# Binder Replacements Tested Against a Bacterial Sensory Transduction Regulator from Gleimia

Target, the bacterial sensory transduction regulator from Gleimia: MHLHCVENTDEIQKVTFERISEQLTVLDAKLEIDAEHHTALARINDVPFQFNFTSGDKFLSIRAIWESGLEKDASKMAHLFTAADSWNREKYFPTVYIEWTGETAHVVADYIVGVEAGLDNAQLLENISAAVSTGIDALQFMAHVVSTIKSM

Starting design of the binder: QRILEGVYIRVRVHEDMIRVHVADEERGSFLIVMEYSDEEEMRKELKEELKKYFPDISEEELEELVDRIMELIEELIEEQ

In silico complex, binder last:
Amino acid sequence: MHLHCVENTDEIQKVTFERISEQLTVLDAKLEIDAEHHTALARINDVPFQFNFTSGDKFLSIRAIWESGLEKDASKMAHLFTAADSWNREKYFPTVYIEWTGETAHVVADYIVGVEAGLDNAQLLENISAAVSTGIDALQFMAHVVSTIKSM
Amino acid sequence: QRILEGVYIRVRVHEDMIRVHVADEERGSFLIVMEYSDEEEMRKELKEELKKYFPDISEEELEELVDRIMELIEELIEEQ
Repeated sequence: MHLHCVENTDEIQKVTFERISEQLTVLDAKLEIDAEHHTALARINDVPFQFNFTSGDKFLSIRAIWESGLEKDASKMAHLFTAADSWNREKYFPTVYIEWTGETAHVVADYIVGVEAGLDNAQLLENISAAVSTGIDALQFMAHVVSTIKSM
Repeated sequence: QRILEGVYIRVRVHEDMIRVHVADEERGSFLIVMEYSDEEEMRKELKEELKKYFPDISEEELEELVDRIMELIEELIEEQ
């Protein structure tokens, strides 16, 4: 008999970048931790994701980020903001919003999970997986819109 | 210039998580995430986050923006 006593449930523990990194190995992804800036980055399924803790570490933000290449232009930005609002009206998460980086628009799909009480490993992986899948869907929606804007 | 004339605010509440999406076509948009708590703590957190995005906001306009956001939060909490 070579069965090992495997713990069937992980304990609820504080969520840390180290634990996130461990779960990302299930997704064949590597987390690059920037302790100086309290942020971490990973490329997951060819999409850049940023991990941050917010509101006194009560929440984990998992952001899919896409540099759209659209420059600031009032007409184009109105279309972009309308599309983000359309997504946000139909989907509970992630939240889609637009950030300026210099003169161009970055599209952010931001998945938020409460972590104040901690998560076990199954919960952490489930939330990371949901953030990845829904973030990619949101960015694909926005990329289609941006393609249409650029042909205008 | 009056910031309130140019901004769109959407608030969502899920359990005790509050998401405040603030959008302005000139400044872009951002998301504030906070826990529902006592009013003084929530106002403090909102002010800190809003100042990051609106660094030139006057104290009077900041208070007005926070009041508007708090009204939306309280309405949504009462609806639950």

Every structure and every change in binding described here is computed by a structure prediction model, and none has been measured at the bench.

## Mutant 1: E45W

It seems that the E45W variant is predicted to bind the target about as strongly as the baseline, meaning the best design so far, here the starting design. Binder residue 45 lies in helix 1. E45 hydrogen-bonds to target S55 and rests against it. W45 keeps the contact but loses the hydrogen bond, while binder R12 newly leans on target Y92. Perhaps the broad indole's contact makes up for the lost polar one. The baseline keeps E45.

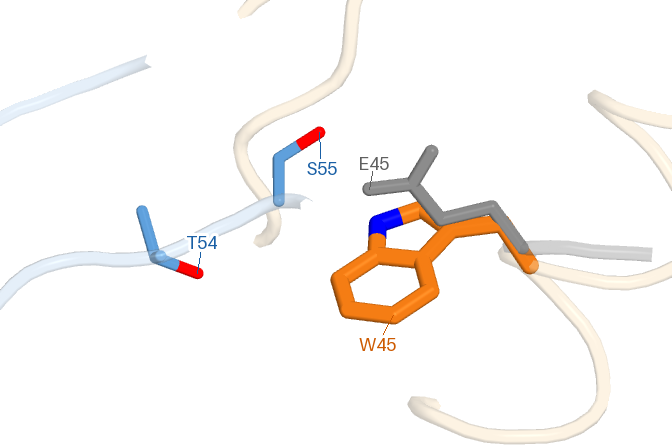
Close-up of E45W beside target residues T54 and S55, with the old side chain in gray, the new one in orange and the target in blue. Only one of the repeated predictions is pictured each time, with dashes for its possible hydrogen bonds; some don't hold up in repeat predictions, and the text doesn't count them.

## Mutant 2: F30L

Applied to the baseline, F30L is predicted to disfavor binding. Residue 30 is in strand 3 of the binder, where F30 makes only slight contact with target Y97. L30 makes no steady contact with the target at all. Elsewhere, the backbone hydrogen bond from binder E26 to target W100 disappears, as do both of E45's contacts with S55. The loss of an aromatic ring beside Y97 may matter, but so slight a contact hardly explains the result alone. F30 stays.

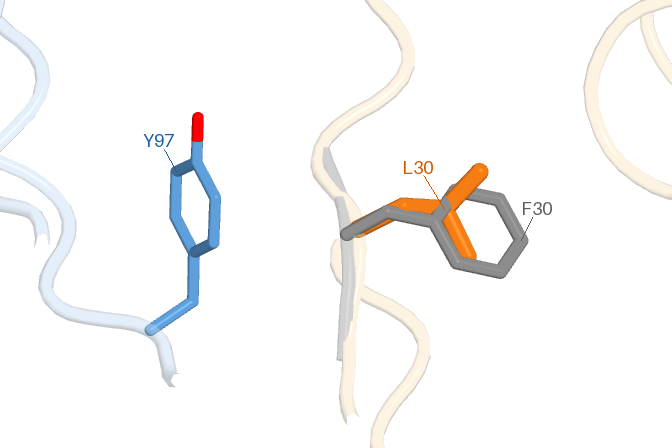
Close-up of F30L beside target residue Y97.

## Mutant 3: R12K

Relative to the baseline, R12K makes the binder a better predicted binder of the target. Residue 12 is in strand 1 of the binder. The side chain of R12 hydrogen-bonds to the backbone of target N88; that of K12 does so to the backbone of both N88 and K91. The positive charge is kept, and the extra hydrogen bond is a plausible source of the gain. Nearby, binder Y8 now packs against D85, R10 against N88 and R19 against I112, while E45 no longer packs on S55. K12 is carried forward, and this mutant becomes the baseline.

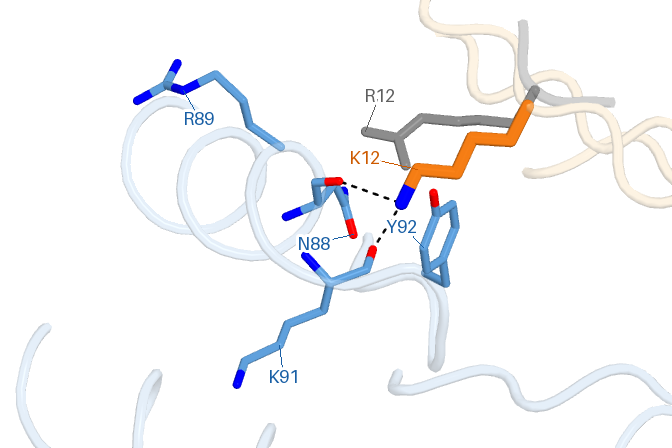
Close-up of R12K beside target residues N88, R89, K91 and Y92.

## Mutant 4: S29Q

The S29Q variant of the binder loses a great deal of affinity, according to the prediction. S29, in strand 3, pairs with target I98 backbone to backbone, and its side chain also hydrogen-bonds to the I98 backbone. Q29 keeps both bonds and adds contact with F81, Y97 and I98. The hydrogen bonds therefore don't account for the loss; a likelier reason is that the longer side chain is too bulky for this spot. S29 stays in the baseline.

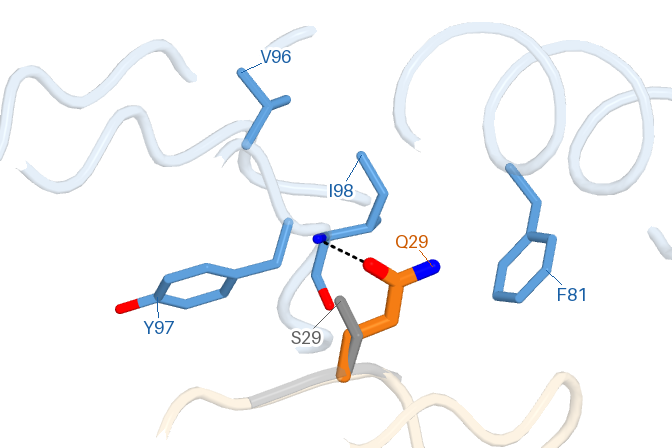
Close-up of S29Q beside target residues F81, V96, Y97 and I98.

## Mutant 5: Y8L

It seems that the Y8L variant is predicted to bind the target about as strongly as the baseline. Y8 is in strand 1 of the binder, where it hydrogen-bonds to target D85 and packs against it. L8 has no hydroxyl, so the hydrogen bond goes, but the packing remains. The model appears to place little value on that one bond. Y8 is kept.

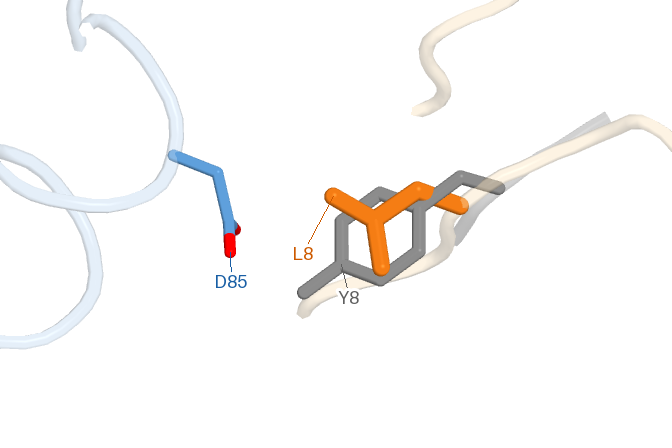
Close-up of Y8L beside target residue D85.

## Mutant 6: R19N

Applied to the baseline, R19N is predicted to disfavor binding strongly. From strand 2 of the binder, the side chain of R19 hydrogen-bonds to the backbone of target Y92 and to T95, and it packs on I112. N19 manages only faint contact with F93, T95 and I112. Asparagine is probably too short to replace what arginine's long side chain does here. Other contacts go too: binder H21 with T95, L31 with I112, and E45's hydrogen bond to S55. R19 stays.

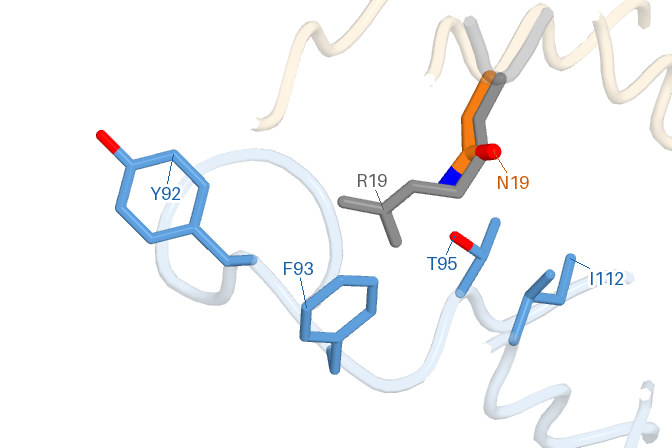
Close-up of R19N beside target residues Y92, F93, T95 and I112.

## Mutant 7: E35R

Relative to the baseline, E35R makes the binder an equivalent binder of the target, as modelled. E35, in strand 3, packs on target K58 and F59 and forms a salt bridge with K58, but its negative charge lies close to that of E116. R35 reverses the arrangement, packing on K58 and E116 and forming a salt bridge with E116. One charge pair replaces another, which may be why the prediction hardly moves. The baseline keeps E35.

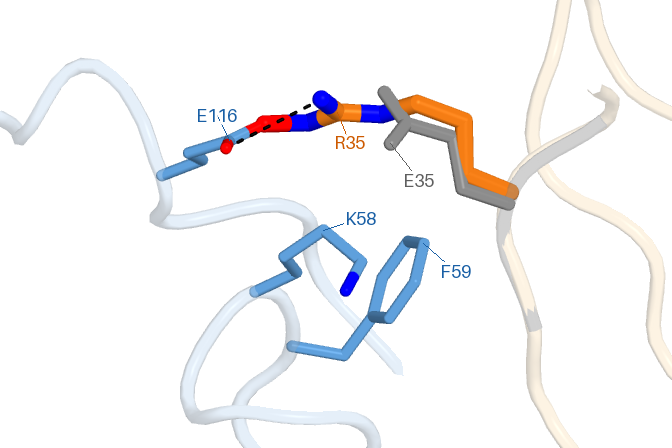
Close-up of E35R beside target residues K58, F59 and E116.

## Mutant 8: L31T

The L31T variant of the binder loses much of its predicted affinity. L31, in strand 3, packs against T95, Y97, D110 and I112 of the target. With T31 the model doesn't settle on a reliable placement, so there are no new contacts to read. Threonine is smaller and more polar than leucine, and it probably fills this site poorly. L31 stays.

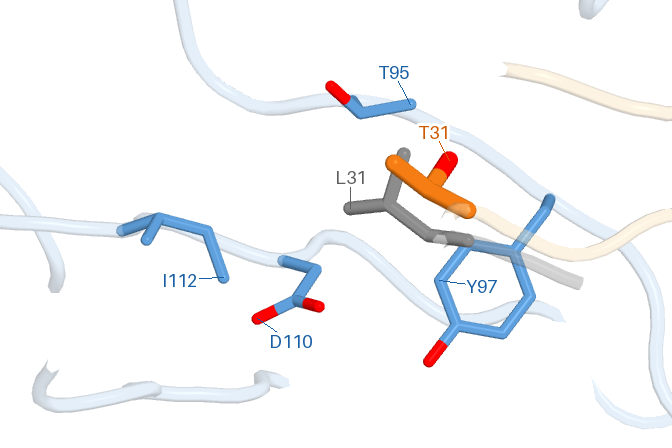
Close-up of L31T beside target residues T95, Y97, D110 and I112.

## Mutant 9: S29D

It seems that the S29D variant is predicted to bind the target far less strongly than the baseline. As with Q29, both hydrogen bonds to the I98 backbone survive, and the new side chain touches F81, Y97 and I98. Binder H14 gains a backbone hydrogen bond to Y92, while E26 loses its own to W100. Aspartate is larger than serine and brings a negative charge, which probably sits badly beside the hydrophobic F81 and I98. S29 is retained.

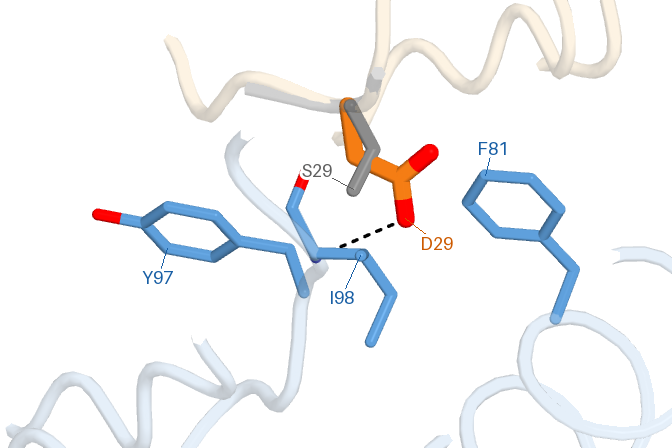
Close-up of S29D beside target residues F81, Y97 and I98.

## Mutant 10: M17F

Applied to the baseline, M17F is predicted to disfavor binding strongly. M17 is in strand 2 of the binder and packs on target F59 and I112. For F17 the model gives no dependable pose, so its contacts can't be compared. A rigid aromatic ring may not fit where the slimmer, flexible methionine does. M17 stays.

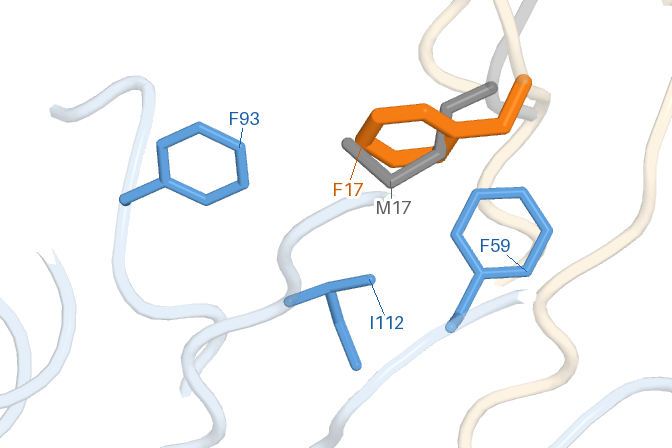
Close-up of M17F beside target residues F59, F93 and I112.

## Mutant 11: S29A

Relative to the baseline, S29A makes the binder a much poorer predicted binder of the target. Alanine is slightly smaller than serine, so crowding is an unlikely cause. It does lack the hydroxyl that lets S29 bond to the I98 backbone, and that loss may be what counts. The pose is too uncertain to show which contacts remain. S29 is kept once more.

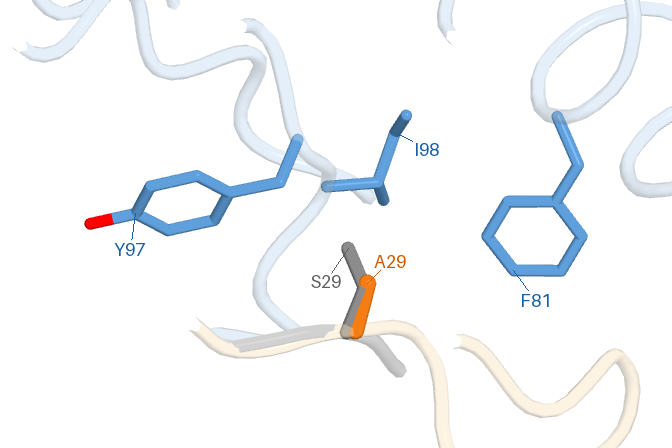
Close-up of S29A beside target residues F81, Y97 and I98.

## Mutant 12: L31Y

The L31Y variant of the binder loses much of its affinity in the prediction. Here the side chain next to T95, Y97, D110 and I112 becomes larger and aromatic, where T31 made it smaller. Again no trustworthy placement emerges. Taken with L31T, the result suggests that the site suits a leucine-sized, fully nonpolar side chain. L31 stays.

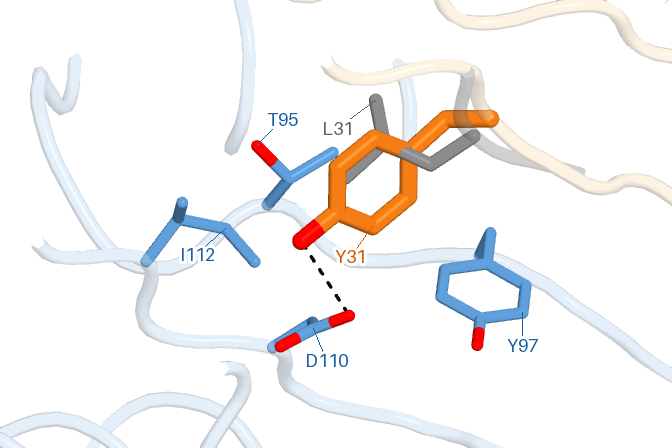
Close-up of L31Y beside target residues T95, Y97, D110 and I112.

## Mutant 13: E26V

It seems that the E26V variant is predicted to bind the target about as strongly as the baseline. E26 is in the loop before strand 3, and its backbone hydrogen-bonds to target K72 and W100. V26 keeps both bonds. Since the backbone makes them, changing the side chain probably costs little. E26 stays in the baseline.

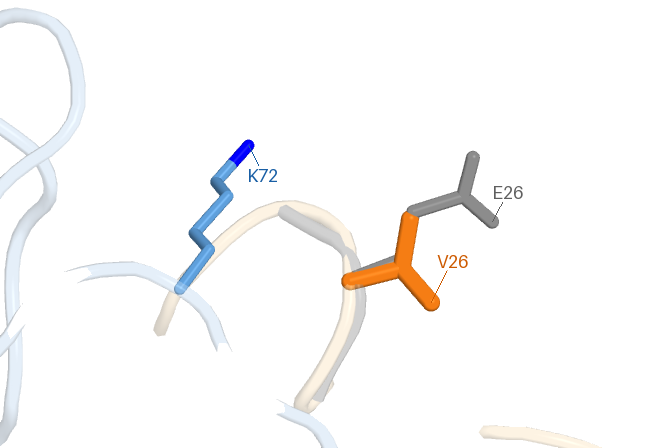
Close-up of E26V beside target residue K72.

## Mutant 14: S29F

Applied to the baseline, S29F is predicted to disfavor binding strongly. Phenylalanine is much bulkier than serine and can't form the side-chain hydrogen bond to the I98 backbone. Either difference could hurt, and this mutant doesn't separate them. The model finds no firm pose, so the new contacts remain unknown. S29 stays.

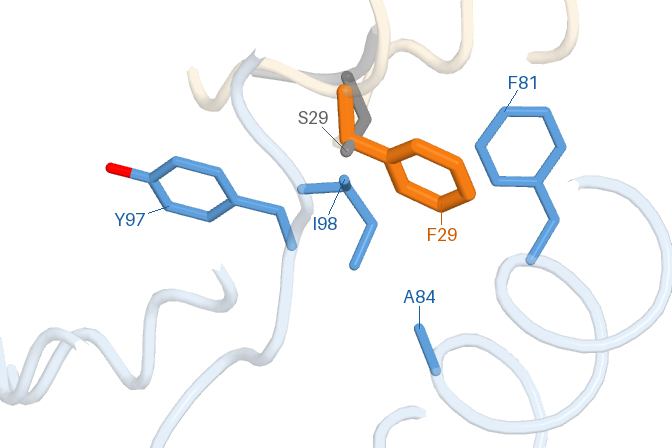
Close-up of S29F beside target residues F81, A84, Y97 and I98.

## Mutant 15: G28L

Relative to the baseline, G28L makes the binder a much poorer predicted binder of the target. G28 opens strand 3 and lies lightly against F81, I98 and W100; L28 keeps only a faint touch on W100. Binder K12 gains packing on N88, but R10 loses its own there, E25 leaves F81, and E26 loses its backbone hydrogen bond to K72. Leucine's bulk probably disturbs a spot where glycine has no side chain to accommodate. G28 is retained.

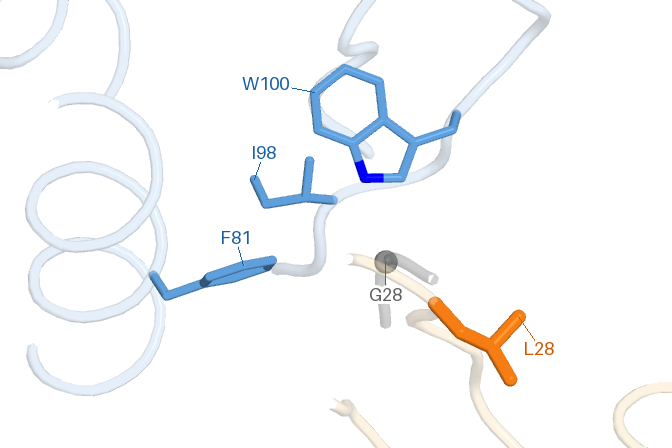
Close-up of G28L beside target residues F81, I98 and W100.

## Mutant 16: H21V

The H21V variant of the binder gains affinity, according to the prediction. H21, in strand 2, hydrogen-bonds to target N88 and packs on T95 and Y97, whereas V21 only grazes N88 and T95. Its own contacts therefore don't explain the gain. Elsewhere, R10 now packs on D85, and E25 packs on M77 and forms a backbone hydrogen bond to W100, while R19 leaves I112. Valine's general suitability for strands may help. V21 joins K12 in the new baseline.

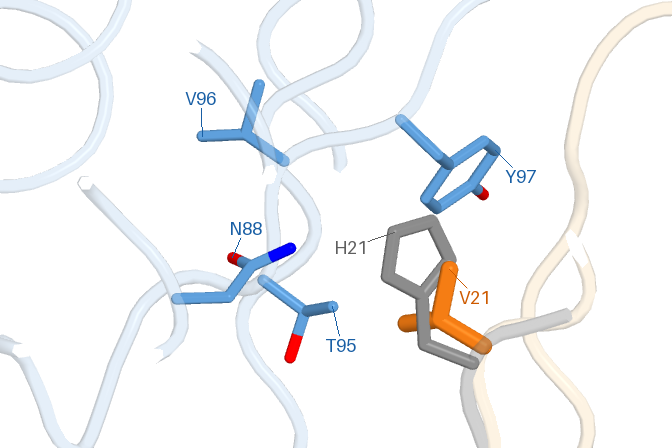
Close-up of H21V beside target residues N88, T95, V96 and Y97.

## Mutant 17: S29Q, with V21 in place

It seems that the S29Q variant is predicted to bind the target far less strongly than the baseline, now that the baseline carries V21. Q29 again keeps both hydrogen bonds to I98 and touches F81, Y97 and I98. This time E25 loses its packing on M77 and its backbone hydrogen bond to W100. Excess length at position 29 remains the likeliest reason. S29 stays.

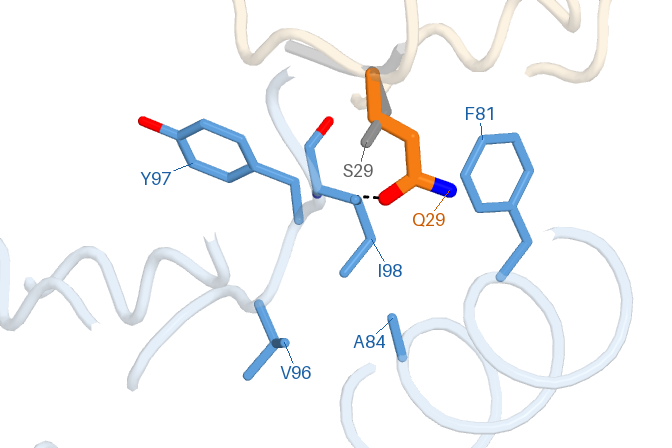
Close-up of S29Q, with V21 in place, beside target residues F81, A84, V96, Y97 and I98.

## The final design

The best design is the mutant reached with H21V. It differs from the start by R12K and H21V, and it is predicted to bind far better than the starting design.

Final design: QRILEGVYIRVKVHEDMIRVVVADEERGSFLIVMEYSDEEEMRKELKEELKKYFPDISEEELEELVDRIMELIEELIEEQ

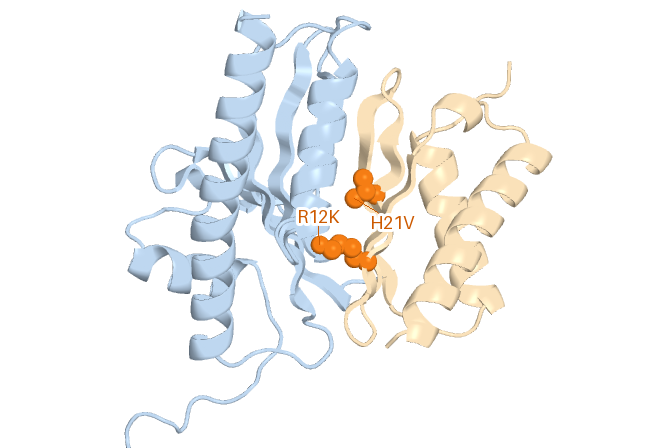
The whole final complex, with the target in pale blue, the binder in pale orange and the side chains that differ from the start as orange spheres.

## What this target wants from a binder

The predictions favor a binder whose strand 3 lies along target I98 with serine at position 29. Glutamine, aspartate, alanine and phenylalanine all fare far worse there, which fits a need for a side chain that is both small and able to hydrogen-bond. Next to it, position 28 favors glycine over leucine, so bulk is best avoided at the start of this strand.

The hydrophobic contacts also look demanding. Leucine is favored at 31, against T95, Y97, D110 and I112, over both threonine and tyrosine. Methionine is favored at 17, against F59 and I112, over phenylalanine. F30 is better kept than cut to leucine, though its contacts don't say why.

Around Y92 and N88, long, positively charged side chains that reach the target's backbone are favored: arginine at 19 and lysine at 12. Valine is favored over histidine at 21, for reasons the contacts leave open.

Positions 8, 26, 35 and 45 tolerated the one replacement each received, so they offer room to adjust other properties of the binder. At 35, either charge finds a partner in K58 or E116.